Sequence Variants of a Minibinder Against Acireductone Dioxygenase

The target is the Fe(2+)-requiring acireductone dioxygenase of Rhipicephalinae.

Target sequence: MVPKPDNKLTAWYVNEPDKVLDAQRIKQIIGDGAEFYETSSYEDAVAVLECIRQRKKIRYEDRLHLSPHKDDYVSMTDMFRREHKHPDEEVRYFERGTGFLDVRDKSDRWLRVQVQAGHLLVLPPQIYHRFSPATQQEEIVVHRLFEDVDTWTADFRDEEGDSSN

Starting binder sequence: MKTAEEILEELRRLAEERGGIRGLTLTENDRITFLAPDGNIEGTVLVEALREIDLRDFMDVLIRFYPARR

Folding the sequences together gives this model.
Amino acid sequence: MVPKPDNKLTAWYVNEPDKVLDAQRIKQIIGDGAEFYETSSYEDAVAVLECIRQRKKIRYEDRLHLSPHKDDYVSMTDMFRREHKHPDEEVRYFERGTGFLDVRDKSDRWLRVQVQAGHLLVLPPQIYHRFSPATQQEEIVVHRLFEDVDTWTADFRDEEGDSSN
Amino acid sequence: MKTAEEILEELRRLAEERGGIRGLTLTENDRITFLAPDGNIEGTVLVEALREIDLRDFMDVLIRFYPARR
């Protein structure tokens, strides 16, 4: 895996795309428990993941390969675009591709974090987020690490509203 | 207490009943690996974690998370 020349994590509020924020500011916005790693090589990423596995007692992982050439690309990306949260921390490592990980800030505004190969993020528990590839032609490979199987159960924000409508 | 092999066999039975999840195997490190229906997704779970939960519920979560191709 070869990271892009500029491996910096950046973000912007969806309504203010010209005001680009750096990782320090993103962490201030998301708050306690957020961690970001801008890995520069496969060996760097493996070392960080192993440290996280031990420190956070990771017991479940998956590796998702979202390919625009496969029939399930639209359905899979549509599922990840649904706003949701998890009861525990979620660790994501992006092996391939570029995407947008949108996170709600404390004022319920969308902060769009641009993620790419080499980026590793720890999201705090109970924070609403959604994900999309940068384009509908983007191939994504992402690893997700969880402490418990129950953490897989996404709490979709619009599920109750959908039922009543 | 169920052995790792007993847990694997129960998961295989549930996968056969519900469809979708496949490739369930037990590693030497007491992990069970599996594949989503199209092979695009690989999952790994510690057997120890599976002893703490209802395996039917686990399979239902996997099927919801890794839907079959349409």

All structures and binding effects described here are predicted by computation, and none is measured.

1. The edit N40D, in a loop of the binder, leaves predicted binding essentially unchanged. N40 makes a backbone hydrogen bond with target H65 and also hydrogen-bonds to target K70 and D72. Aspartate keeps the backbone bond and forms a salt bridge with K70, but brings a negative charge close to D72. Attraction and repulsion may roughly cancel. The starting design remains the current lead.

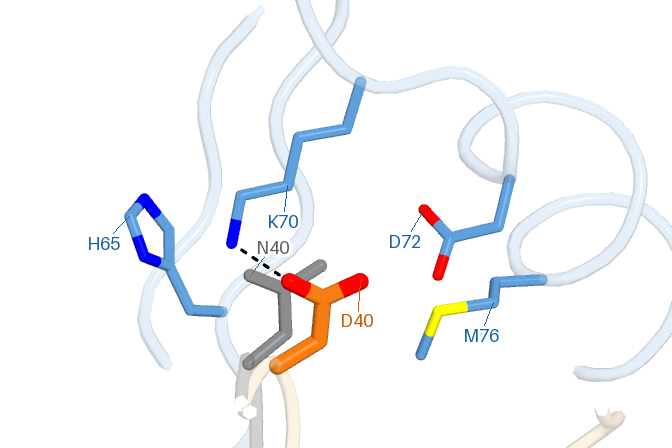
N40D, with the old side chain in gray, the new one in orange and target H65, K70, D72 and M76 in blue. Only one of the repeated predictions is pictured each time, with dashes for its possible hydrogen bonds; only those that persist from model to model count as bonds in the text.

2. With E52D, in another binder loop, predicted affinity increases. E52 forms a salt bridge with target R59, whereas the shorter aspartate has no lasting contact with the target. The contacts do not explain the gain, although they suggest that this salt bridge is dispensable. E52D is carried forward.

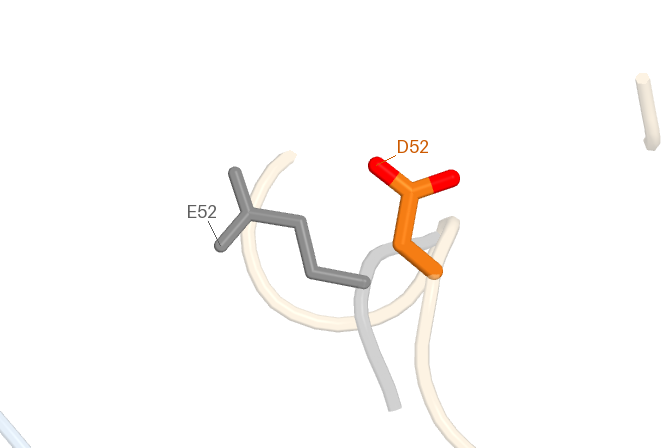
E52D, with the old binder superimposed on the new pose and no target residue near enough to draw.

3. The paired edits V61M/F65I, in the binder's third helix, make no appreciable difference to predicted affinity. V61 rests against target V149 and W152, and F65 against W152. The replacements preserve these contacts, and each also reaches target T153. The patch seems to tolerate other nonpolar side chains without rewarding the added reach, and the pair is not adopted.

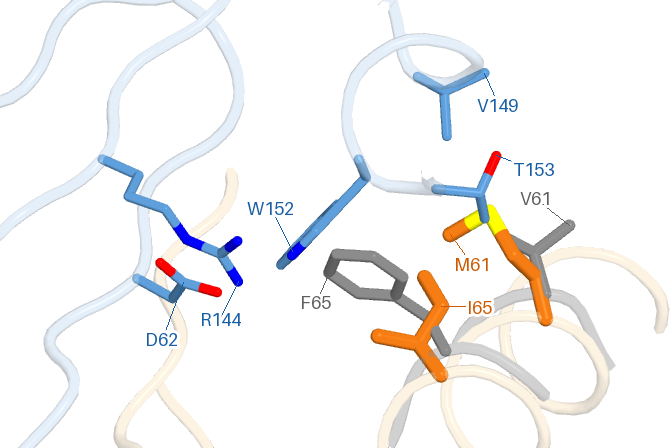
V61M/F65I beside target D62, R144, V149, W152 and T153.

4. L46A, in the binder's third strand, reduces predicted binding. Leucine pairs with target R59 through the backbone and also lies against that residue; alanine keeps only the pairing. The long stem of an arginine offers a nonpolar surface, which a methyl group is probably too small to cover.

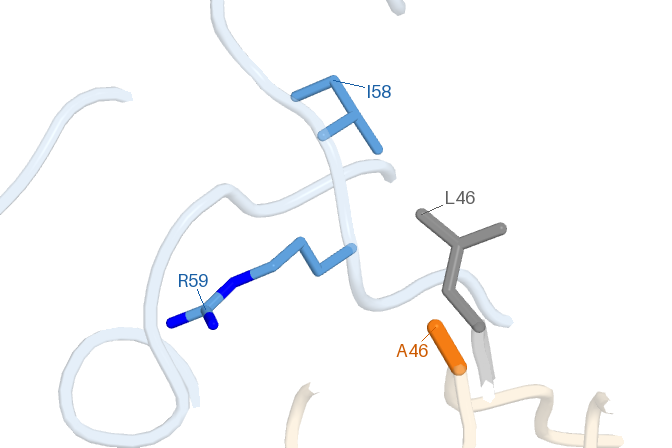
L46A with target I58 and R59.

5. Predicted affinity decreases with N40F. In the current lead, N40 hydrogen-bonds to target K70 and D72 and sits against K70 and M76. Phenylalanine retains the backbone bond with target H65 and touches D72 and M76, but its ring cannot replace the polar interactions. An amide appears better suited to this charged target loop.

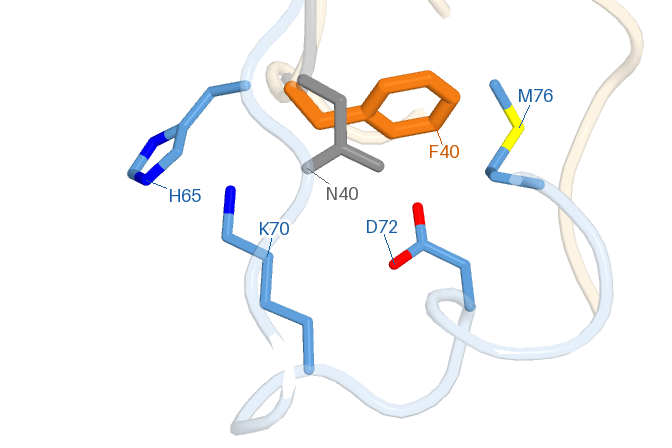
N40F among target H65, K70, D72 and M76.

6. N40D, now made in the design carrying E52D, reduces predicted binding. Aspartate again trades the hydrogen bonds to target K70 and D72 for a salt bridge with the former and a like charge near the latter. Here it also gives up packing against target K70 and M76, which may tip the balance. In neither background does the salt bridge bring a net benefit.

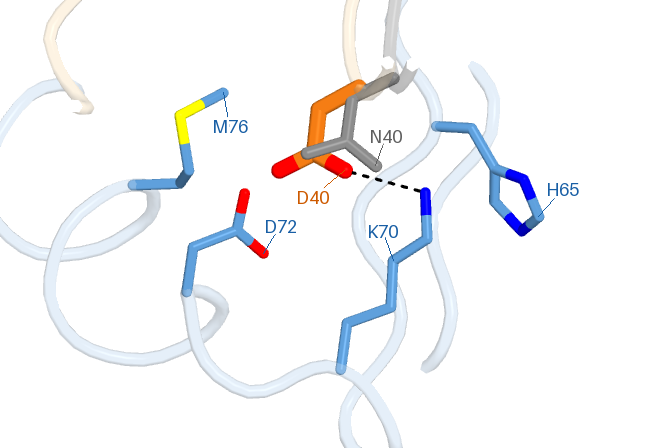
N40D among target H65, K70, D72 and M76.

7. With L46N, predicted affinity decreases. Asparagine maintains the strand pairing with target R59 and adds a hydrogen bond to the backbone of target I58, but loses leucine's packing against R59. Together with L46A, this suggests that the position needs nonpolar bulk, for which an extra hydrogen bond does not compensate.

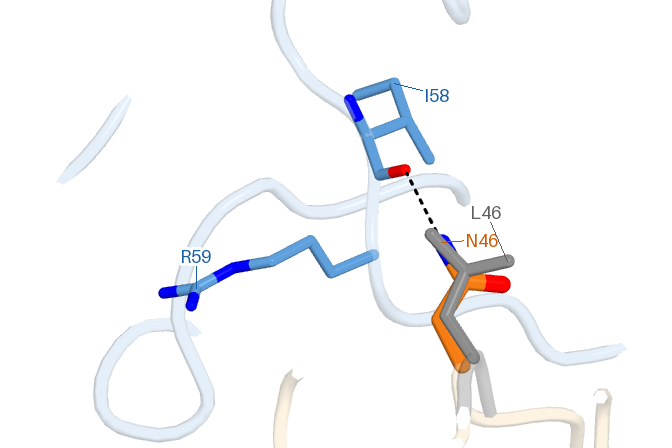
L46N next to target I58 and R59.

8. Predicted binding is reduced by T44N, also in the third strand. Threonine and asparagine both pair with target E61 through the backbone, so the local contacts offer no explanation. Elsewhere, binder N40 loses its hold on target K70, while binder F34 and I41 gain some packing. Asparagine's low preference for strands may contribute. The current lead still carries only E52D.

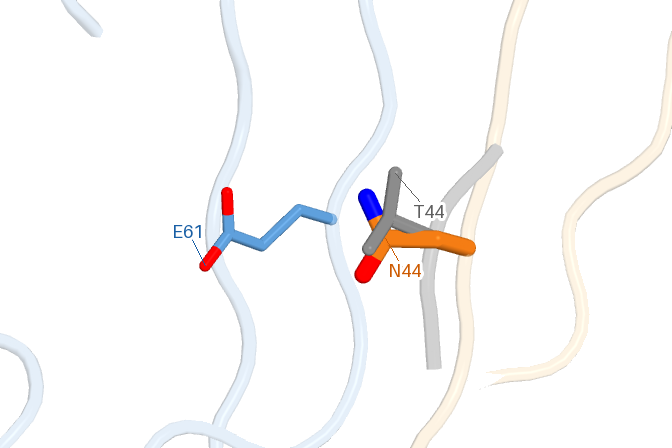
T44N opposite target E61.

9. The combination I41F/F65I improves predicted binding. In the third strand, I41 lies against target D62 and L64; phenylalanine keeps these partners and extends to M76 and F80 on a target helix. I65 touches target W152 as F65 does, and binder D38 gains a backbone hydrogen bond to target K70. Better filling of a largely hydrophobic site by the ring at position 41 is a plausible cause, but neither edit is tested alone, so the credit belongs to the pair. Both enter the current lead.

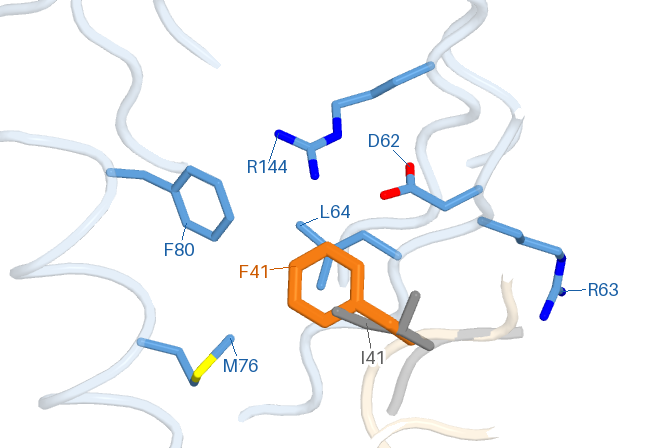
I41F with target D62, R63, L64, M76, F80 and R144.

10. Predicted affinity decreases with G39D/A49Q. Binder loop position 39 only grazes target K70, whether as glycine or aspartate. In the second helix, A49 sits against target R59 and Y60; glutamine stays against R59 and hydrogen-bonds to it, but both this position and binder F58 lose contact with Y60. The cost could lie in that lost packing or in replacing a loop glycine, and the trial cannot separate the two.

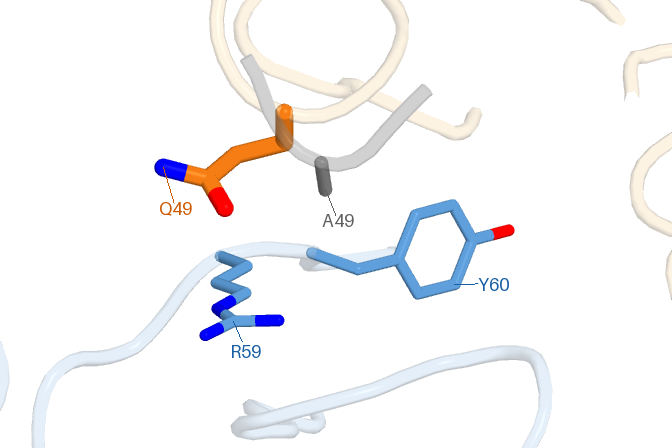
A49Q beside target R59 and Y60.

11. The loop edit D38H reduces predicted binding. D38 makes a backbone hydrogen bond to target K70 while lying near the like charge of target D72. Histidine removes that repulsion, but loses the bond and only brushes K70. Keeping the loop in place may matter more than relieving the charge.

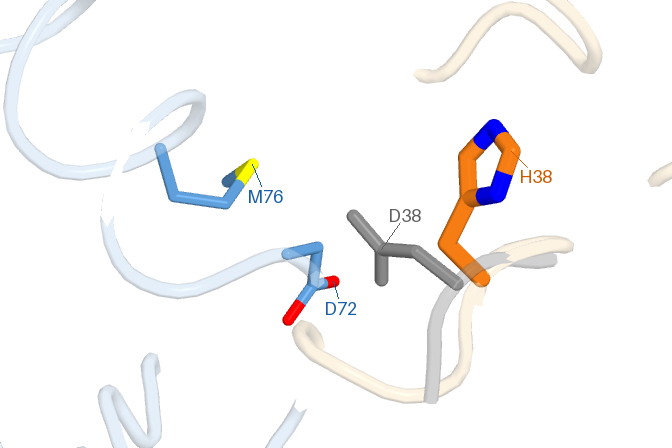
D38H near target D72 and M76.

12. With T44A, predicted affinity increases. Alanine makes the same backbone hydrogen bond with target E61 as threonine, so the contacts leave the gain unexplained. Strand preference cannot account for it either, since threonine favors strands more than alanine does. In view of T44N, a small nonpolar side chain may simply fit here more easily than a polar one. T44A joins the current lead.

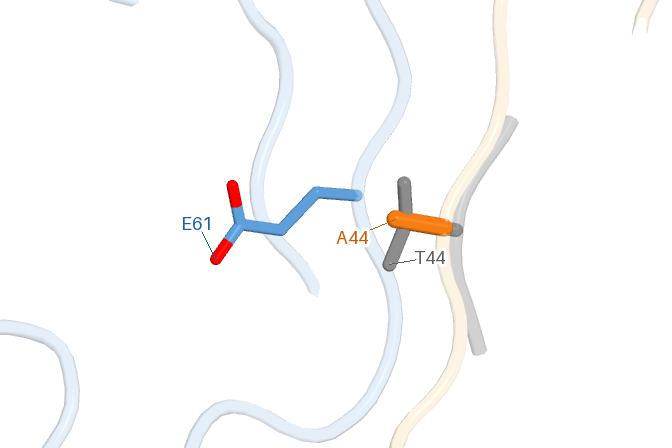
T44A opposite target E61.

13. Y66M, in the loop near the binder's C-terminus, greatly reduces predicted binding. Tyrosine lies against target D62 and hydrogen-bonds to it, whereas methionine finds no stable partner. Binder N40 and F41 also lose contact with target M76. A rigid ring that presents a hydroxyl to the carboxylate seems to act as an anchor, which a flexible nonpolar chain cannot supply.

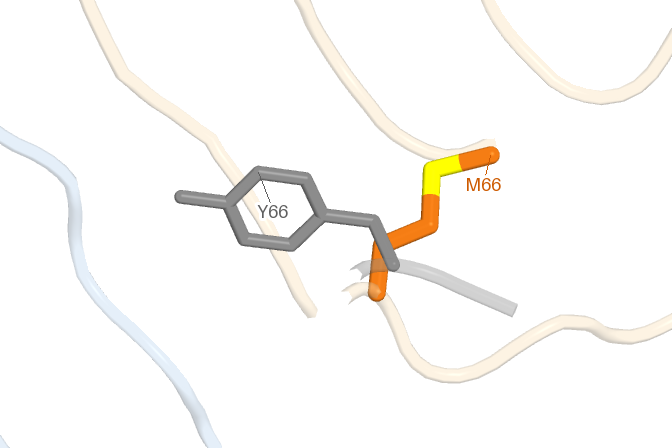
Y66M, with the old binder overlaid on the new pose and no target residue close enough to show.

14. Predicted affinity decreases sharply with F34D, in the binder's second strand. F34 packs against target W152, as do L62 and I65 of the binder's third helix. The variant cannot be placed reliably on the target, so its contacts are unknown. A charge in this hydrophobic cluster probably disrupts the interface, the binder's own fold, or both.

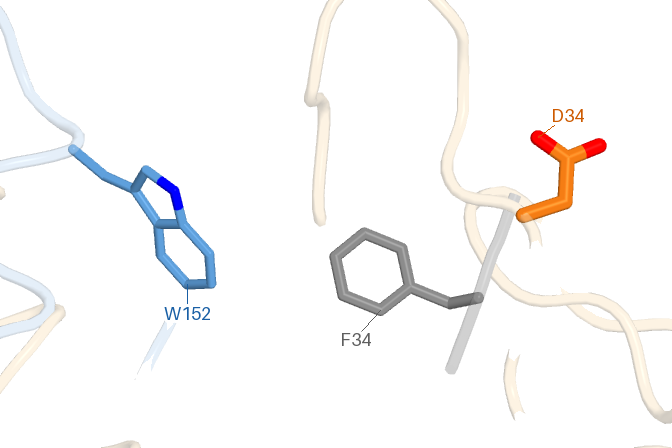
F34D and target W152, with the variant superimposed on the earlier design's pose.

15. Y66E causes a large decrease in predicted affinity. The hydrogen bond and packing with target D62 disappear, and glutamate makes no persistent contact in their place. A carboxylate cannot donate that bond and would tend to be repelled by D62. Since neutral methionine also fares very poorly, loss of the tyrosine is a likelier cause than charge alone.

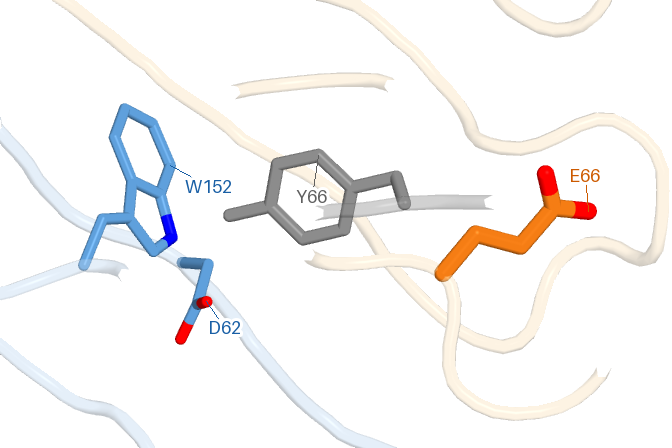
Y66E with target D62 and W152.

16. With N40G, predicted binding is strongly reduced. In the current lead, N40 pairs with the backbone of target H65, hydrogen-bonds to target D72 and rests on target M76. No dependable model of the complex emerges for the variant. Glycine removes the side chain and adds flexibility, which may loosen the loop leading into the third strand and would explain why it costs more than aspartate or phenylalanine.

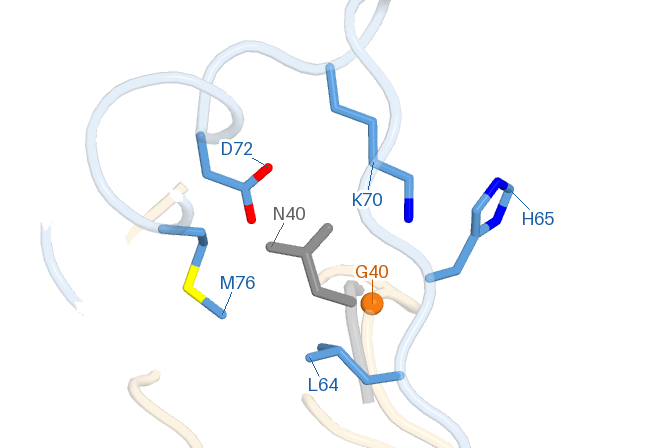
N40G among target L64, H65, K70, D72 and M76.

The best design overall is that of trial 12, which carries I41F/T44A/E52D/F65I. Its predicted binding is greatly improved over the start, and its interface is modelled with confidence.

Final binder sequence: MKTAEEILEELRRLAEERGGIRGLTLTENDRITFLAPDGNFEGAVLVEALRDIDLRDFMDVLIRIYPARR

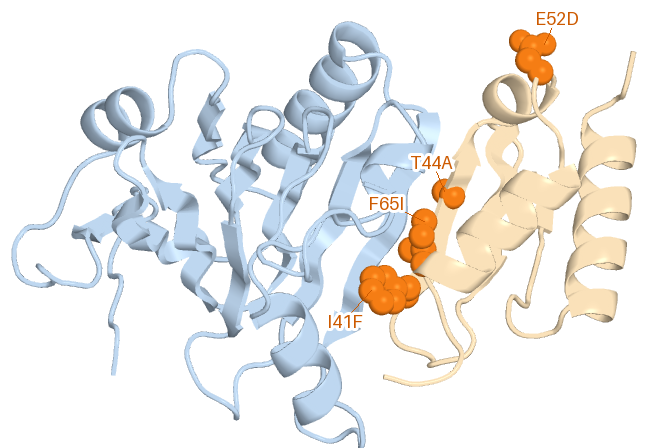
The whole final complex, with the target in pale blue, the binder in pale orange and side chains that differ from the start as orange spheres.

The predictions favor a binder that pairs with the target's strand, using the backbone of positions 40, 42, 44 and 46 to meet target H65, R63, E61 and R59, respectively. Along this stretch they prefer asparagine at 40 for the charged target loop, a small alanine at 44, and leucine at 46 to cover R59. Phenylalanine at 41, facing target L64 and M76, is favored in combination with isoleucine at 65. Beyond the strand, the models call for tyrosine at 66 to bond with target D62, and for a hydrophobic group of F34, L62 and I65 around target W152. Aspartate is preferred to histidine at 38 and to glutamate at 52.

The largest predicted losses come from replacing binder Y66, placing a negative charge at 34, or reducing position 40 to glycine. The predictions also argue against giving up packing for a new hydrogen bond or salt bridge, since the variants that make this trade at binder positions 40, 46 and 49 (the last together with G39D) all have lower predicted affinity.